The target was a type II toxin-antitoxin system RelE/ParE family toxin from an Acidobacteriota bacterium.

Target sequence: MSYSLVYLPGAVRDLRKLPEDVAERARRGLERLARDPELGNRLAELLAGFWSYRVGDYRIMYQLRRRELLVLVVMIGHRRAIYERARGPRVSQANLSGSHARPSSPGGAM

Starting minibinder sequence: PLLQAFFARVYFYLFLSKGEEEAKKINKKLVKYLKKLKEEGIIEDEEEAIEKVSEMLKEKYGIPEEDLEELKKEAEEFQ

Predicted complex (target, then binder):
Amino acid sequence: MSYSLVYLPGAVRDLRKLPEDVAERARRGLERLARDPELGNRLAELLAGFWSYRVGDYRIMYQLRRRELLVLVVMIGHRRAIYERARGPRVSQANLSGSHARPSSPGGAM
Amino acid sequence: PLLQAFFARVYFYLFLSKGEEEAKKINKKLVKYLKKLKEEGIIEDEEEAIEKVSEMLKEKYGIPEEDLEELKKEAEEFQ
């Protein structure tokens, strides 16, 4: 049984910002998640309902909506990006906040 | 739920700014903090929990208030 991939706007931007080789590996990982969404690690406690899937040094964060057969991709980020669009003198945008058109479905609506 | 959406956003924020190991460590402390507040009757709903966690993130971990407000807004829009 295969799940549909749905991307929040921030996740689409995250994919587009990845280096080409990482983006290819991320897309392959997403295809695997569509076939078997429980390949990732389930987040616990207050993060219940969210999952993290490893692609090298990157993480794909997603919500699993079993009833709709959906994998809602929320974010893709490097595990060690102390300054991935962060702050200090170069804090220019908050990728953490998902800065783009987000009137789409809420990631935590389930 | 709103609380889970907020915590996911906070976790992603910490992940990107401090790395995975620190984000997990801080997340565990936040979970313990909320459990204690619930047991002591200090918080009764998700909005109170979010406000208390936001205060701790600002005071203990130095997260700018405008970043916290954006995280709250995003959680509300994505619930």
């Amino acid at each position: 049984m295969s799940y549909s991939l749905v991307y929040l706007p921030g996740a689409v931007r995250d994919l587009r910002k990845l280096p080409e080789d990482v983006a290819e590996r991320a897309r392959r990982g997403l295809e695997r998640l569509a076939r078997d969404p429980e390949l990732g690690n389930r987040l616990a406690e207050l993060l219940a309902g969210f999952w993290s899937y490893r692609v090298g040094d990157y993480r794909i964060m997603y919500q699993l909506r079993r009833r709709e057969l959906l994998v809602l991709v929320v974010m893709i980020g490097h595990r060690r990006a102390i300054y991935e669009r962060a702050r200090g003198p170069r804090v220019s945008q908050a990728n953490l906040s998902g800065s783009h058109a987000r009137p789409s479905s809420p990631g935590g609506a389930m | 739920p709103l609380l889970q959406a907020f915590f996911a956003r906070v976790y992603f924020y910490l992940f990107l700014s401090k790395g995975e190991e620190e984000a997990k460590k801080i997340n565990k402390k936040l979970v313990k903090y909320l459990k204690k507040l619930k047991e002591e009757g200090i918080i009764e709903d998700e909005e109170e929990a979010i406000e208390k966690v936001s205060e701790m993130l600002k005071e203990k971990y130095g997260i700018p208030e405008e970043d916290l407000e954006e995280l709250k807004k995003e959680a509300e829009e994505f619930q």

Every structure here was predicted, and every reported effect was computed from the modelled interface rather than measured.

## Design 1: Q4K + F12M

Against the starting binder, which served as the first reference, Q4K + F12M likely lost on predicted binding. On the binder's first helix, Q4 had grazed target L46 and A48, while F12 had rested on a hydrophobic patch formed by target M61, V74 and M75. The variant could not be placed reliably on the target, so its contacts offered no explanation, and both edits were dropped.

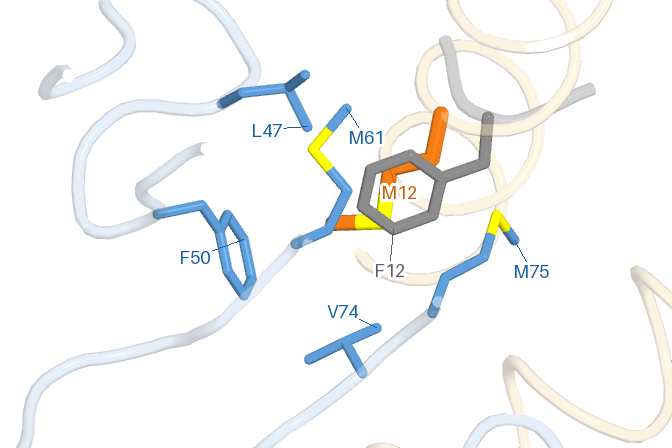
F12M near target M61, V74 and M75, with the old side chain gray, the new one orange and target residues blue. Only one of the repeated predictions is pictured each time, with dashes for its possible hydrogen bonds; some don't hold up in repeat predictions, and the text doesn't count them.

## Design 2: F12M + F15Y + E74K

With F12M + F15Y + E74K in place, the binder was predicted to underperform the reference by a wide margin. Besides replacing the ring at position 12, the edits added a hydroxyl to F15, which had lain against target R59, M61 and G77 through R79, and reversed the charge beside target S97. No dependable pose emerged to show which change mattered, and none was kept.

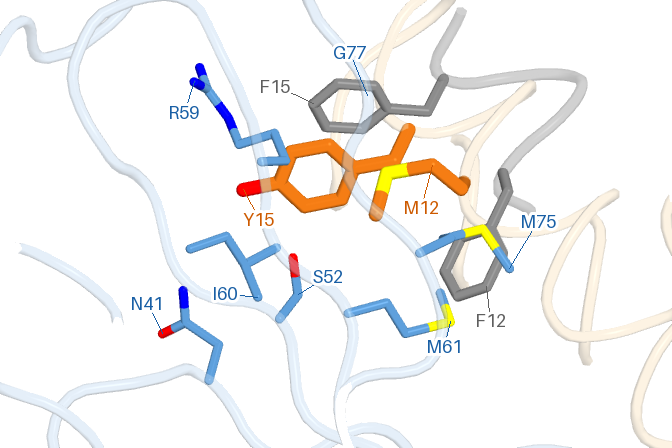
F12M + F15Y among target R59, M61, M75 and G77.

## Design 3: L16E + F78M

When L16E + F78M was introduced, predicted binding weakened. Binder L16 had contacted target M75, and F78, on the binder's fourth helix, had contacted target L8. Putting a carboxylate beside methionine or removing an aromatic ring could each have cost hydrophobic contact, though the new pose was too uncertain to tell. The reference stood.

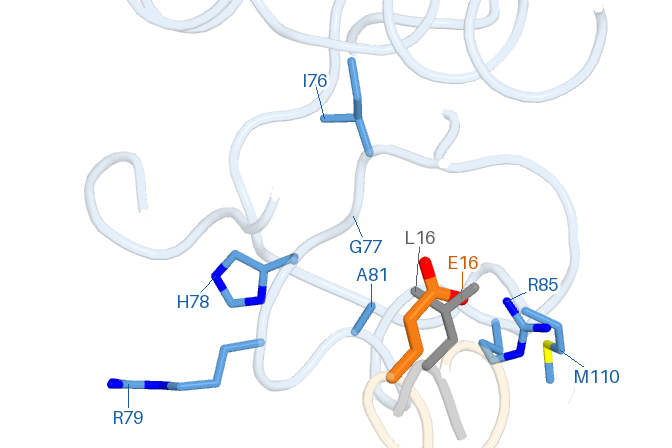
L16E near target I76, G77, H78 and R79.

## Design 4: L16R + S17K

Against the reference, L16R + S17K likely won on predicted binding, and by a large margin. R16 preserved leucine's contact with target M75 and added a salt bridge to target D14. Arginine plausibly suited this spot because its hydrocarbon stem can lie along methionine while its charged tip reaches aspartate.

Binder K17 only brushed target A81, as serine had, but its share of the gain was not isolated. The pose shifted, and binder E20 lost its salt bridge to target R79. This design became the reference.

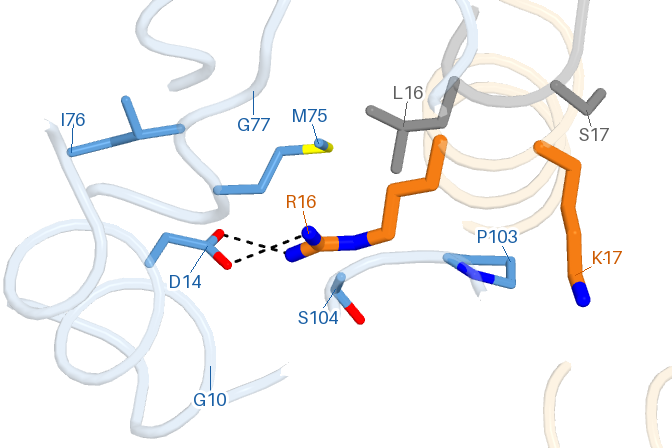
L16R + S17K with target G10, D14 and M75.

## Design 5: F15Y + E20R

With F15Y + E20R in place, the binder fell far below the reference in predicted binding. E20, on the binder's second helix, had formed a salt bridge with target R59 and a backbone hydrogen bond with target R79. Another arginine there may have been repelled, although the hydroxyl added to binder F15 could also have hurt. The variant had no reliable pose and was discarded.

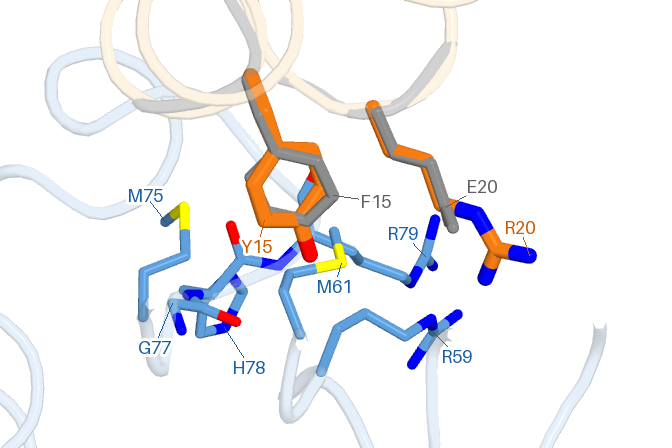
F15Y + E20R laid onto the earlier pose, beside target R59, H78 and R79.

## Design 6: F7L + K17V + L34I

When F7L + K17V + L34I was introduced, predicted binding stayed about the same. L7 still leaned on target L46, suggesting that an aliphatic side chain could stand in for the ring, while V17 and I34 made only glancing contacts. Binder V31 gained contact with target L46, and binder K35 lost its salt bridge to target E45. The edits were not carried forward.

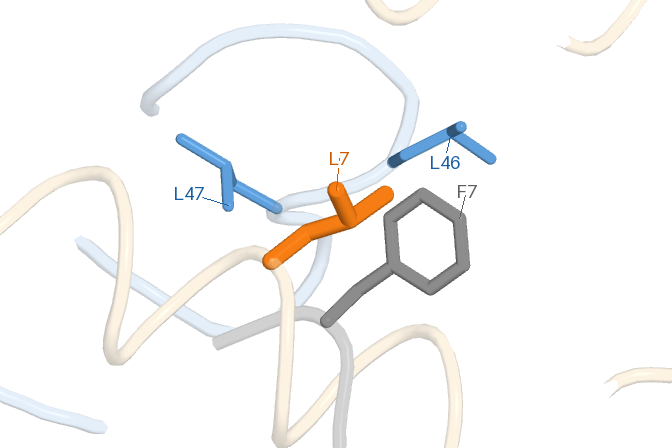
F7L beside target L46 and L47.

## Design 7: P1N + F12M

Against the reference, P1N + F12M likely won on predicted binding. Binder position 1 had no lasting target contact before or after. M12 held on to target M61, V74 and M75 but gave up the ring's contact with target F50, and target M61 now met binder Y11 instead of F15.

Flexible methionine may have fitted the patch more comfortably. However, F12M had also appeared in designs 1 and 2, with other partners and before R16 arrived, so any benefit may have depended on context. Both edits entered the reference.

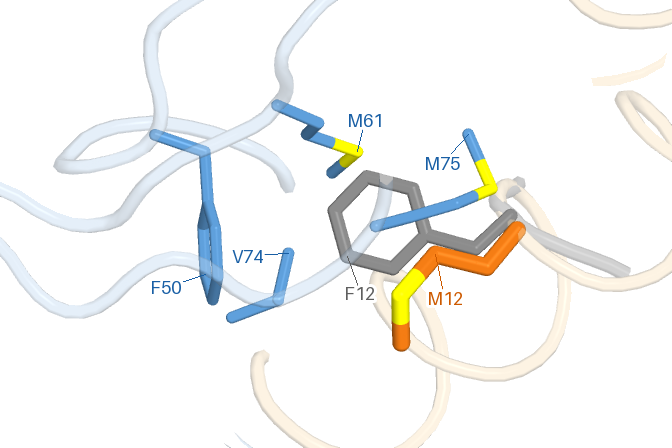
F12M among target F50, M61, V74 and M75.

## Design 8: Q4E + A8E + K18Y

With Q4E + A8E + K18Y in place, the binder was predicted to underperform the reference badly. E4 drew back from target L46, and Y18 remained peripheral. Where the small A8 had sat against target F50, E8 touched both L47 and F50 and hydrogen-bonded to target Q63.

The pose shifted, separating binder M12 from target M61 and binder F78 from target F50. The new hydrogen bond perhaps could not repay the cost of placing a charge against hydrophobic residues. The edits were dropped.

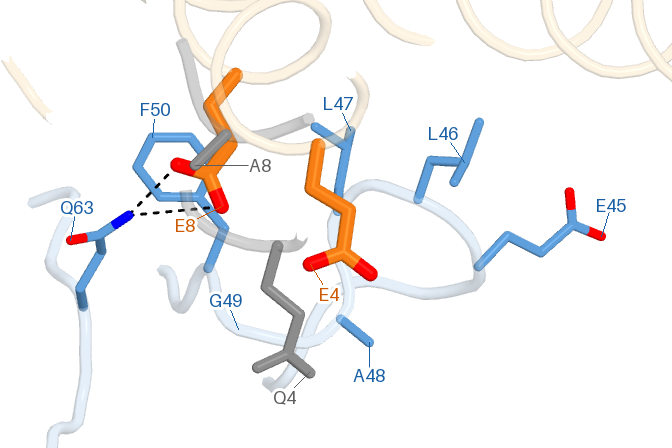
Q4E + A8E near target L46, L47, F50 and Q63.

## Design 9: Y11V + M12Y + K17M

When Y11V + M12Y + K17M was introduced, predicted binding weakened sharply. Binder Y11 had spanned target L47 and M61, next to M12 on the hydrophobic patch, whereas K17 had hardly engaged the target. Valine may have been too short and tyrosine too bulky, but no trustworthy pose was available to check either idea. The reference was retained.

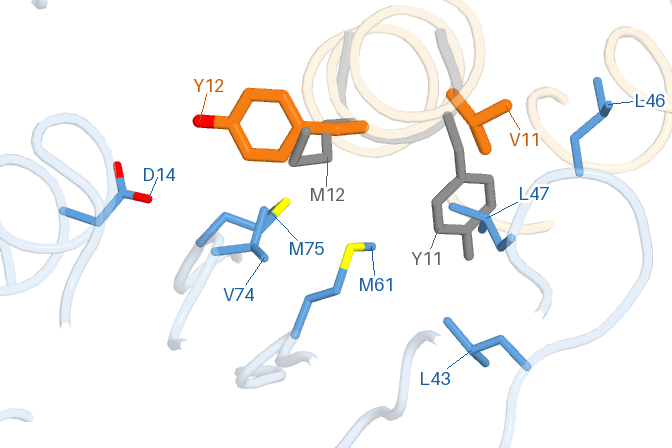
Y11V + M12Y with target L47, M61, V74 and M75.

## Design 10: F7Y + E20K

Against the reference, F7Y + E20K likely lost heavily on predicted binding. F7Y added a polar group to the ring facing target L46, and E20K reversed the charge paired with target R59. As in design 5, a positive residue at position 20 coincided with an unresolved pose, which suggested repulsion without proving it. Neither edit was kept.

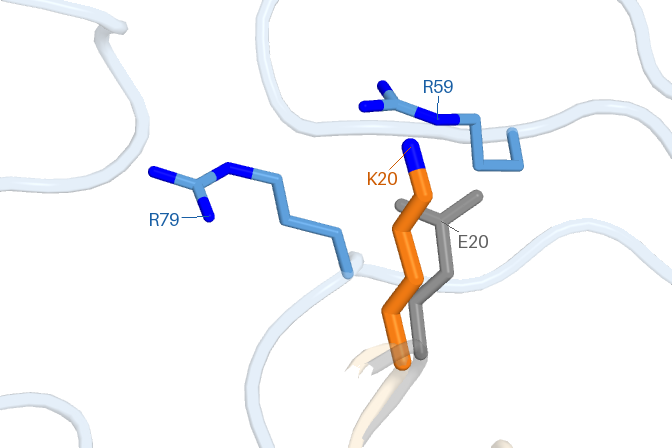
E20K laid onto the earlier pose, beside target R59 and R79.

## Design 11: Q4I + F15W + K18L

With Q4I + F15W + K18L in place, the binder was predicted to outperform the reference. I4 reached target F50 as well as L46, matching a hydrophobic side chain to a hydrophobic surface. W15 stayed against target R59 and M75 but exchanged packing along G77 through R79 for a hydrogen bond to the target's H78 backbone. Unlike phenylalanine, tryptophan has a ring NH that can donate such a bond.

L18 only skimmed target A81 and E84, and binder E20 lost its packing against target R59 while keeping the salt bridge. I4 and W15 were both plausible contributors, and all three edits passed into the new reference.

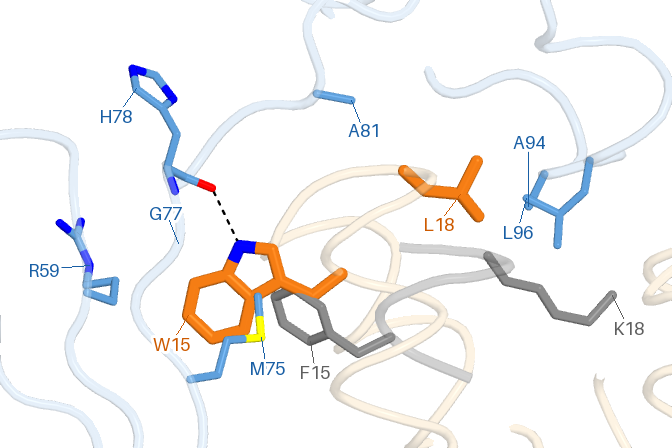
F15W + K18L near target R59, M75, H78 and A81.

## Design 12: R9H + L18I + E22M

When R9H + L18I + E22M was introduced, predicted binding was essentially unchanged. H9 lost a faint contact with target L8, I18 still grazed target A81, and position 22 stayed clear of the target. Binder W15 gained contact with target G77. The edited sites probably lay too far toward the rim for these changes to matter, and the reference stood.

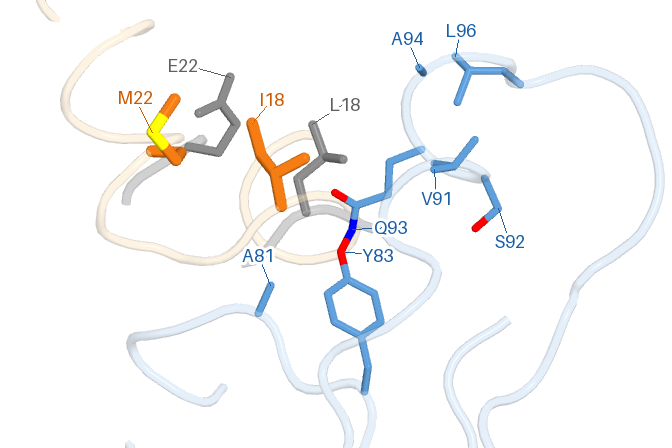
L18I + E22M with target A81, Y83 and A94.

## Design 13: L3R + L18E + N27V

Against the reference, L3R + L18E + N27V likely lost on predicted binding. R3 kept only a trace of leucine's contact with target L46, and binder I4 lost its packing there too, while V27 remained marginal. Binder E18 and E20 gained backbone hydrogen bonds to target A81 and H78, respectively. The thinner hydrophobic cover on target L46 may have outweighed those gains, and the edits were dropped.

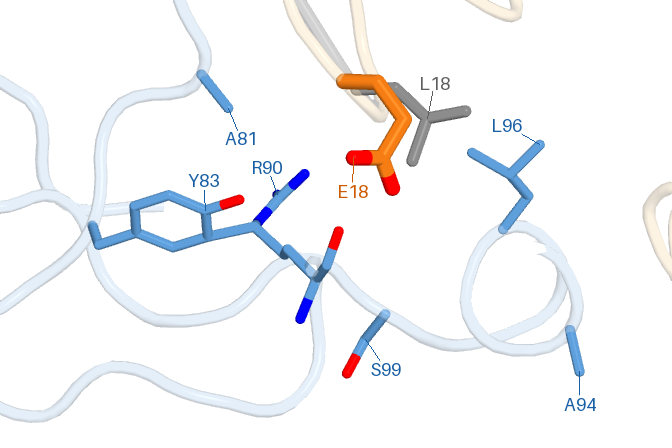
L18E near target A81, Y83 and R90.

## Design 14: Y11I + Y61F

With Y11I + Y61F in place, the binder trailed far behind the reference in predicted binding. I11 touched target L47 but no longer reached M61, and F61, on the binder's third helix, lost a slight contact with target A94. In the shifted pose, binder L3 and I4 both came off target L46. Together with design 9, this suggested that short, branched side chains could not replace tyrosine's reach at position 11. The reference was unchanged.

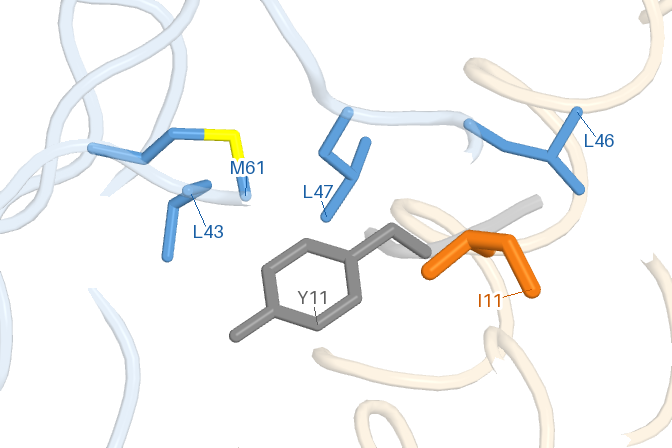
Y11I among target L43, L46, L47 and M61.

## Design 15: F7I + R16L

When F7I + R16L was introduced, predicted binding fell steeply. I7 kept target L46 and added L47, but L16 lay against target G77, without arginine's D14 salt bridge or M75 contact. The binder shifted, and its W15 also left target M75. A new salt bridge from binder E77 to target R13 apparently did not compensate, and the design was set aside.

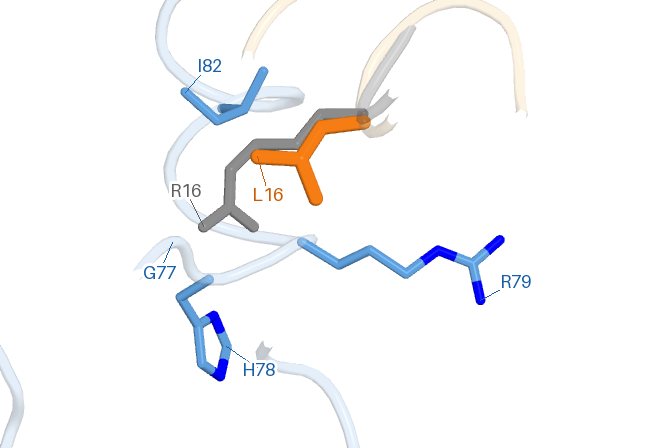
R16L near target G77, H78 and R79, with the old binder laid onto the new pose.

## Design 16: R16V + E20Q

Against the reference, R16V + E20Q likely lost by a large margin on predicted binding. The edits removed the charges that had paired with target D14 and R59. Losing both salt bridges was a reasonable explanation, though the variant's placement was uncertain and the two effects could not be separated. The reference kept R16 and E20.

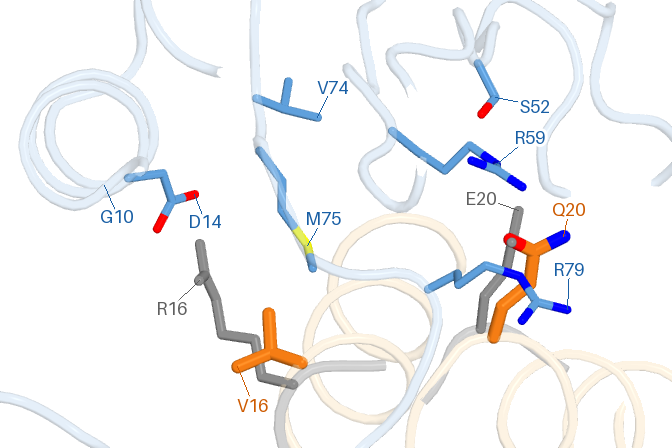
R16V + E20Q laid onto the earlier pose, with target D14, R59, M75 and R79.

## Design 17: R16E + E22A

With R16E + E22A in place, the binder was predicted to underperform the reference severely. Binder E22 had made no stable target contact, so the likelier cause was E16, which would have set a negative charge near target D14. No convincing pose was found, and both edits were discarded.

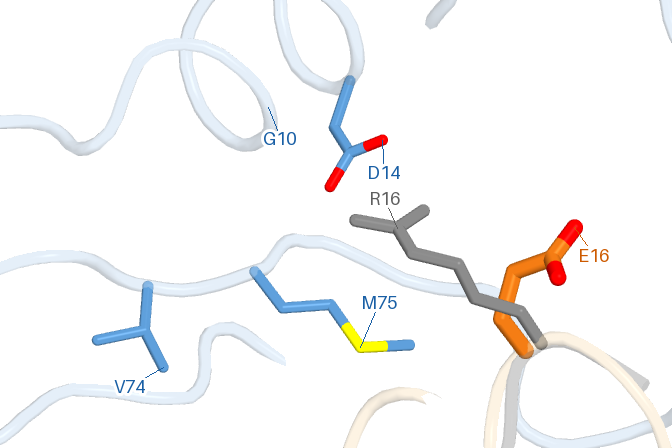
R16E laid onto the earlier pose, near target G10, D14, V74 and M75.

## Design 18: L3I + M12V + R16N

When L3I + M12V + R16N was introduced, predicted binding weakened greatly. I3 scarcely reached target L46, V12 retained only M75 of the target's hydrophobic patch, and N16 left target D14 and M75 for P106. The pose shifted, and binder F78 lost target V74. Shorter or differently branched side chains seemed to loosen several sites at once, and none was kept.

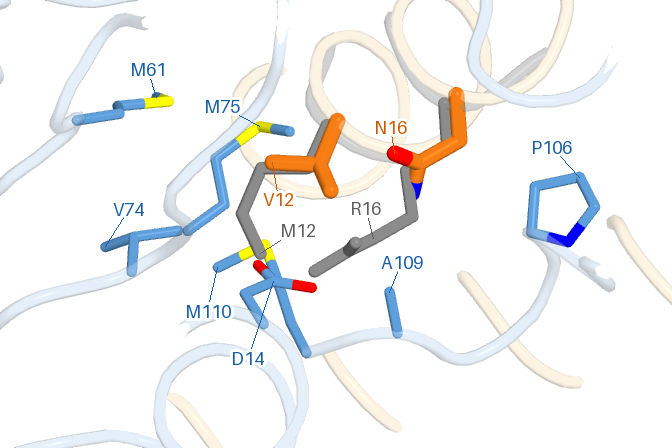
M12V + R16N with target D14, M61, V74, M75 and P106.

## The resulting binder

Design 11 was the best overall, carrying P1N + Q4I + F12M + F15W + L16R + S17K + K18L. Its predicted binding was far better than that of the starting binder, and its interface was modelled with confidence.

Final sequence: NLLIAFFARVYMYLWRKLGEEEAKKINKKLVKYLKKLKEEGIIEDEEEAIEKVSEMLKEKYGIPEEDLEELKKEAEEFQ

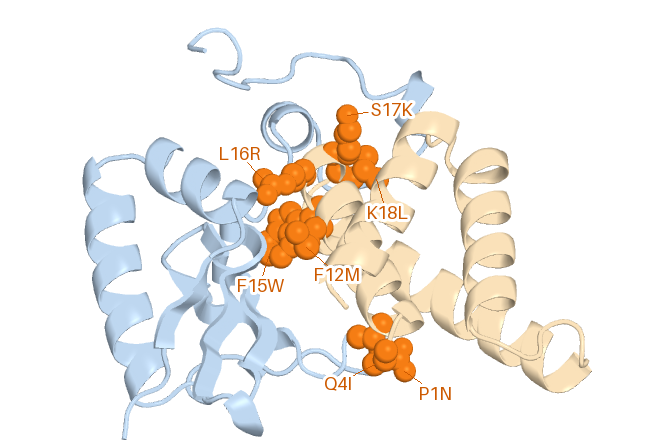
The final complex, with the target pale blue, the binder pale orange and the side chains that differ from the start as orange spheres.

## What the predictions favored

The binder's first helix carried most of the interface. The predictions favored nonpolar residues along its early turns: L3, I4 and F7 against target L46, with I4 and the small A8 against target F50. Farther along, they favored the long aromatic Y11 across target L47 and M61, flexible M12 on target M61, V74 and M75, and W15 with its hydrogen bond to the target's H78 backbone. Binder V31 and F78 extended this hydrophobic face from other helices.

Around that face, the predictions favored complementary charges, chiefly binder R16 opposite target D14 and binder E20 opposite target R59. Every design that replaced either fared far worse, always alongside other edits. The salt bridge from binder K35 to target E45 appeared more dispensable.

Because edits always came in groups, these preferences remained inferences. The changes to avoid appeared to be charges at binder positions 3, 4 and 8, short branched residues at 11 or 12, tyrosine at 12 or 15, and any removal or reversal of the charges on R16 and E20.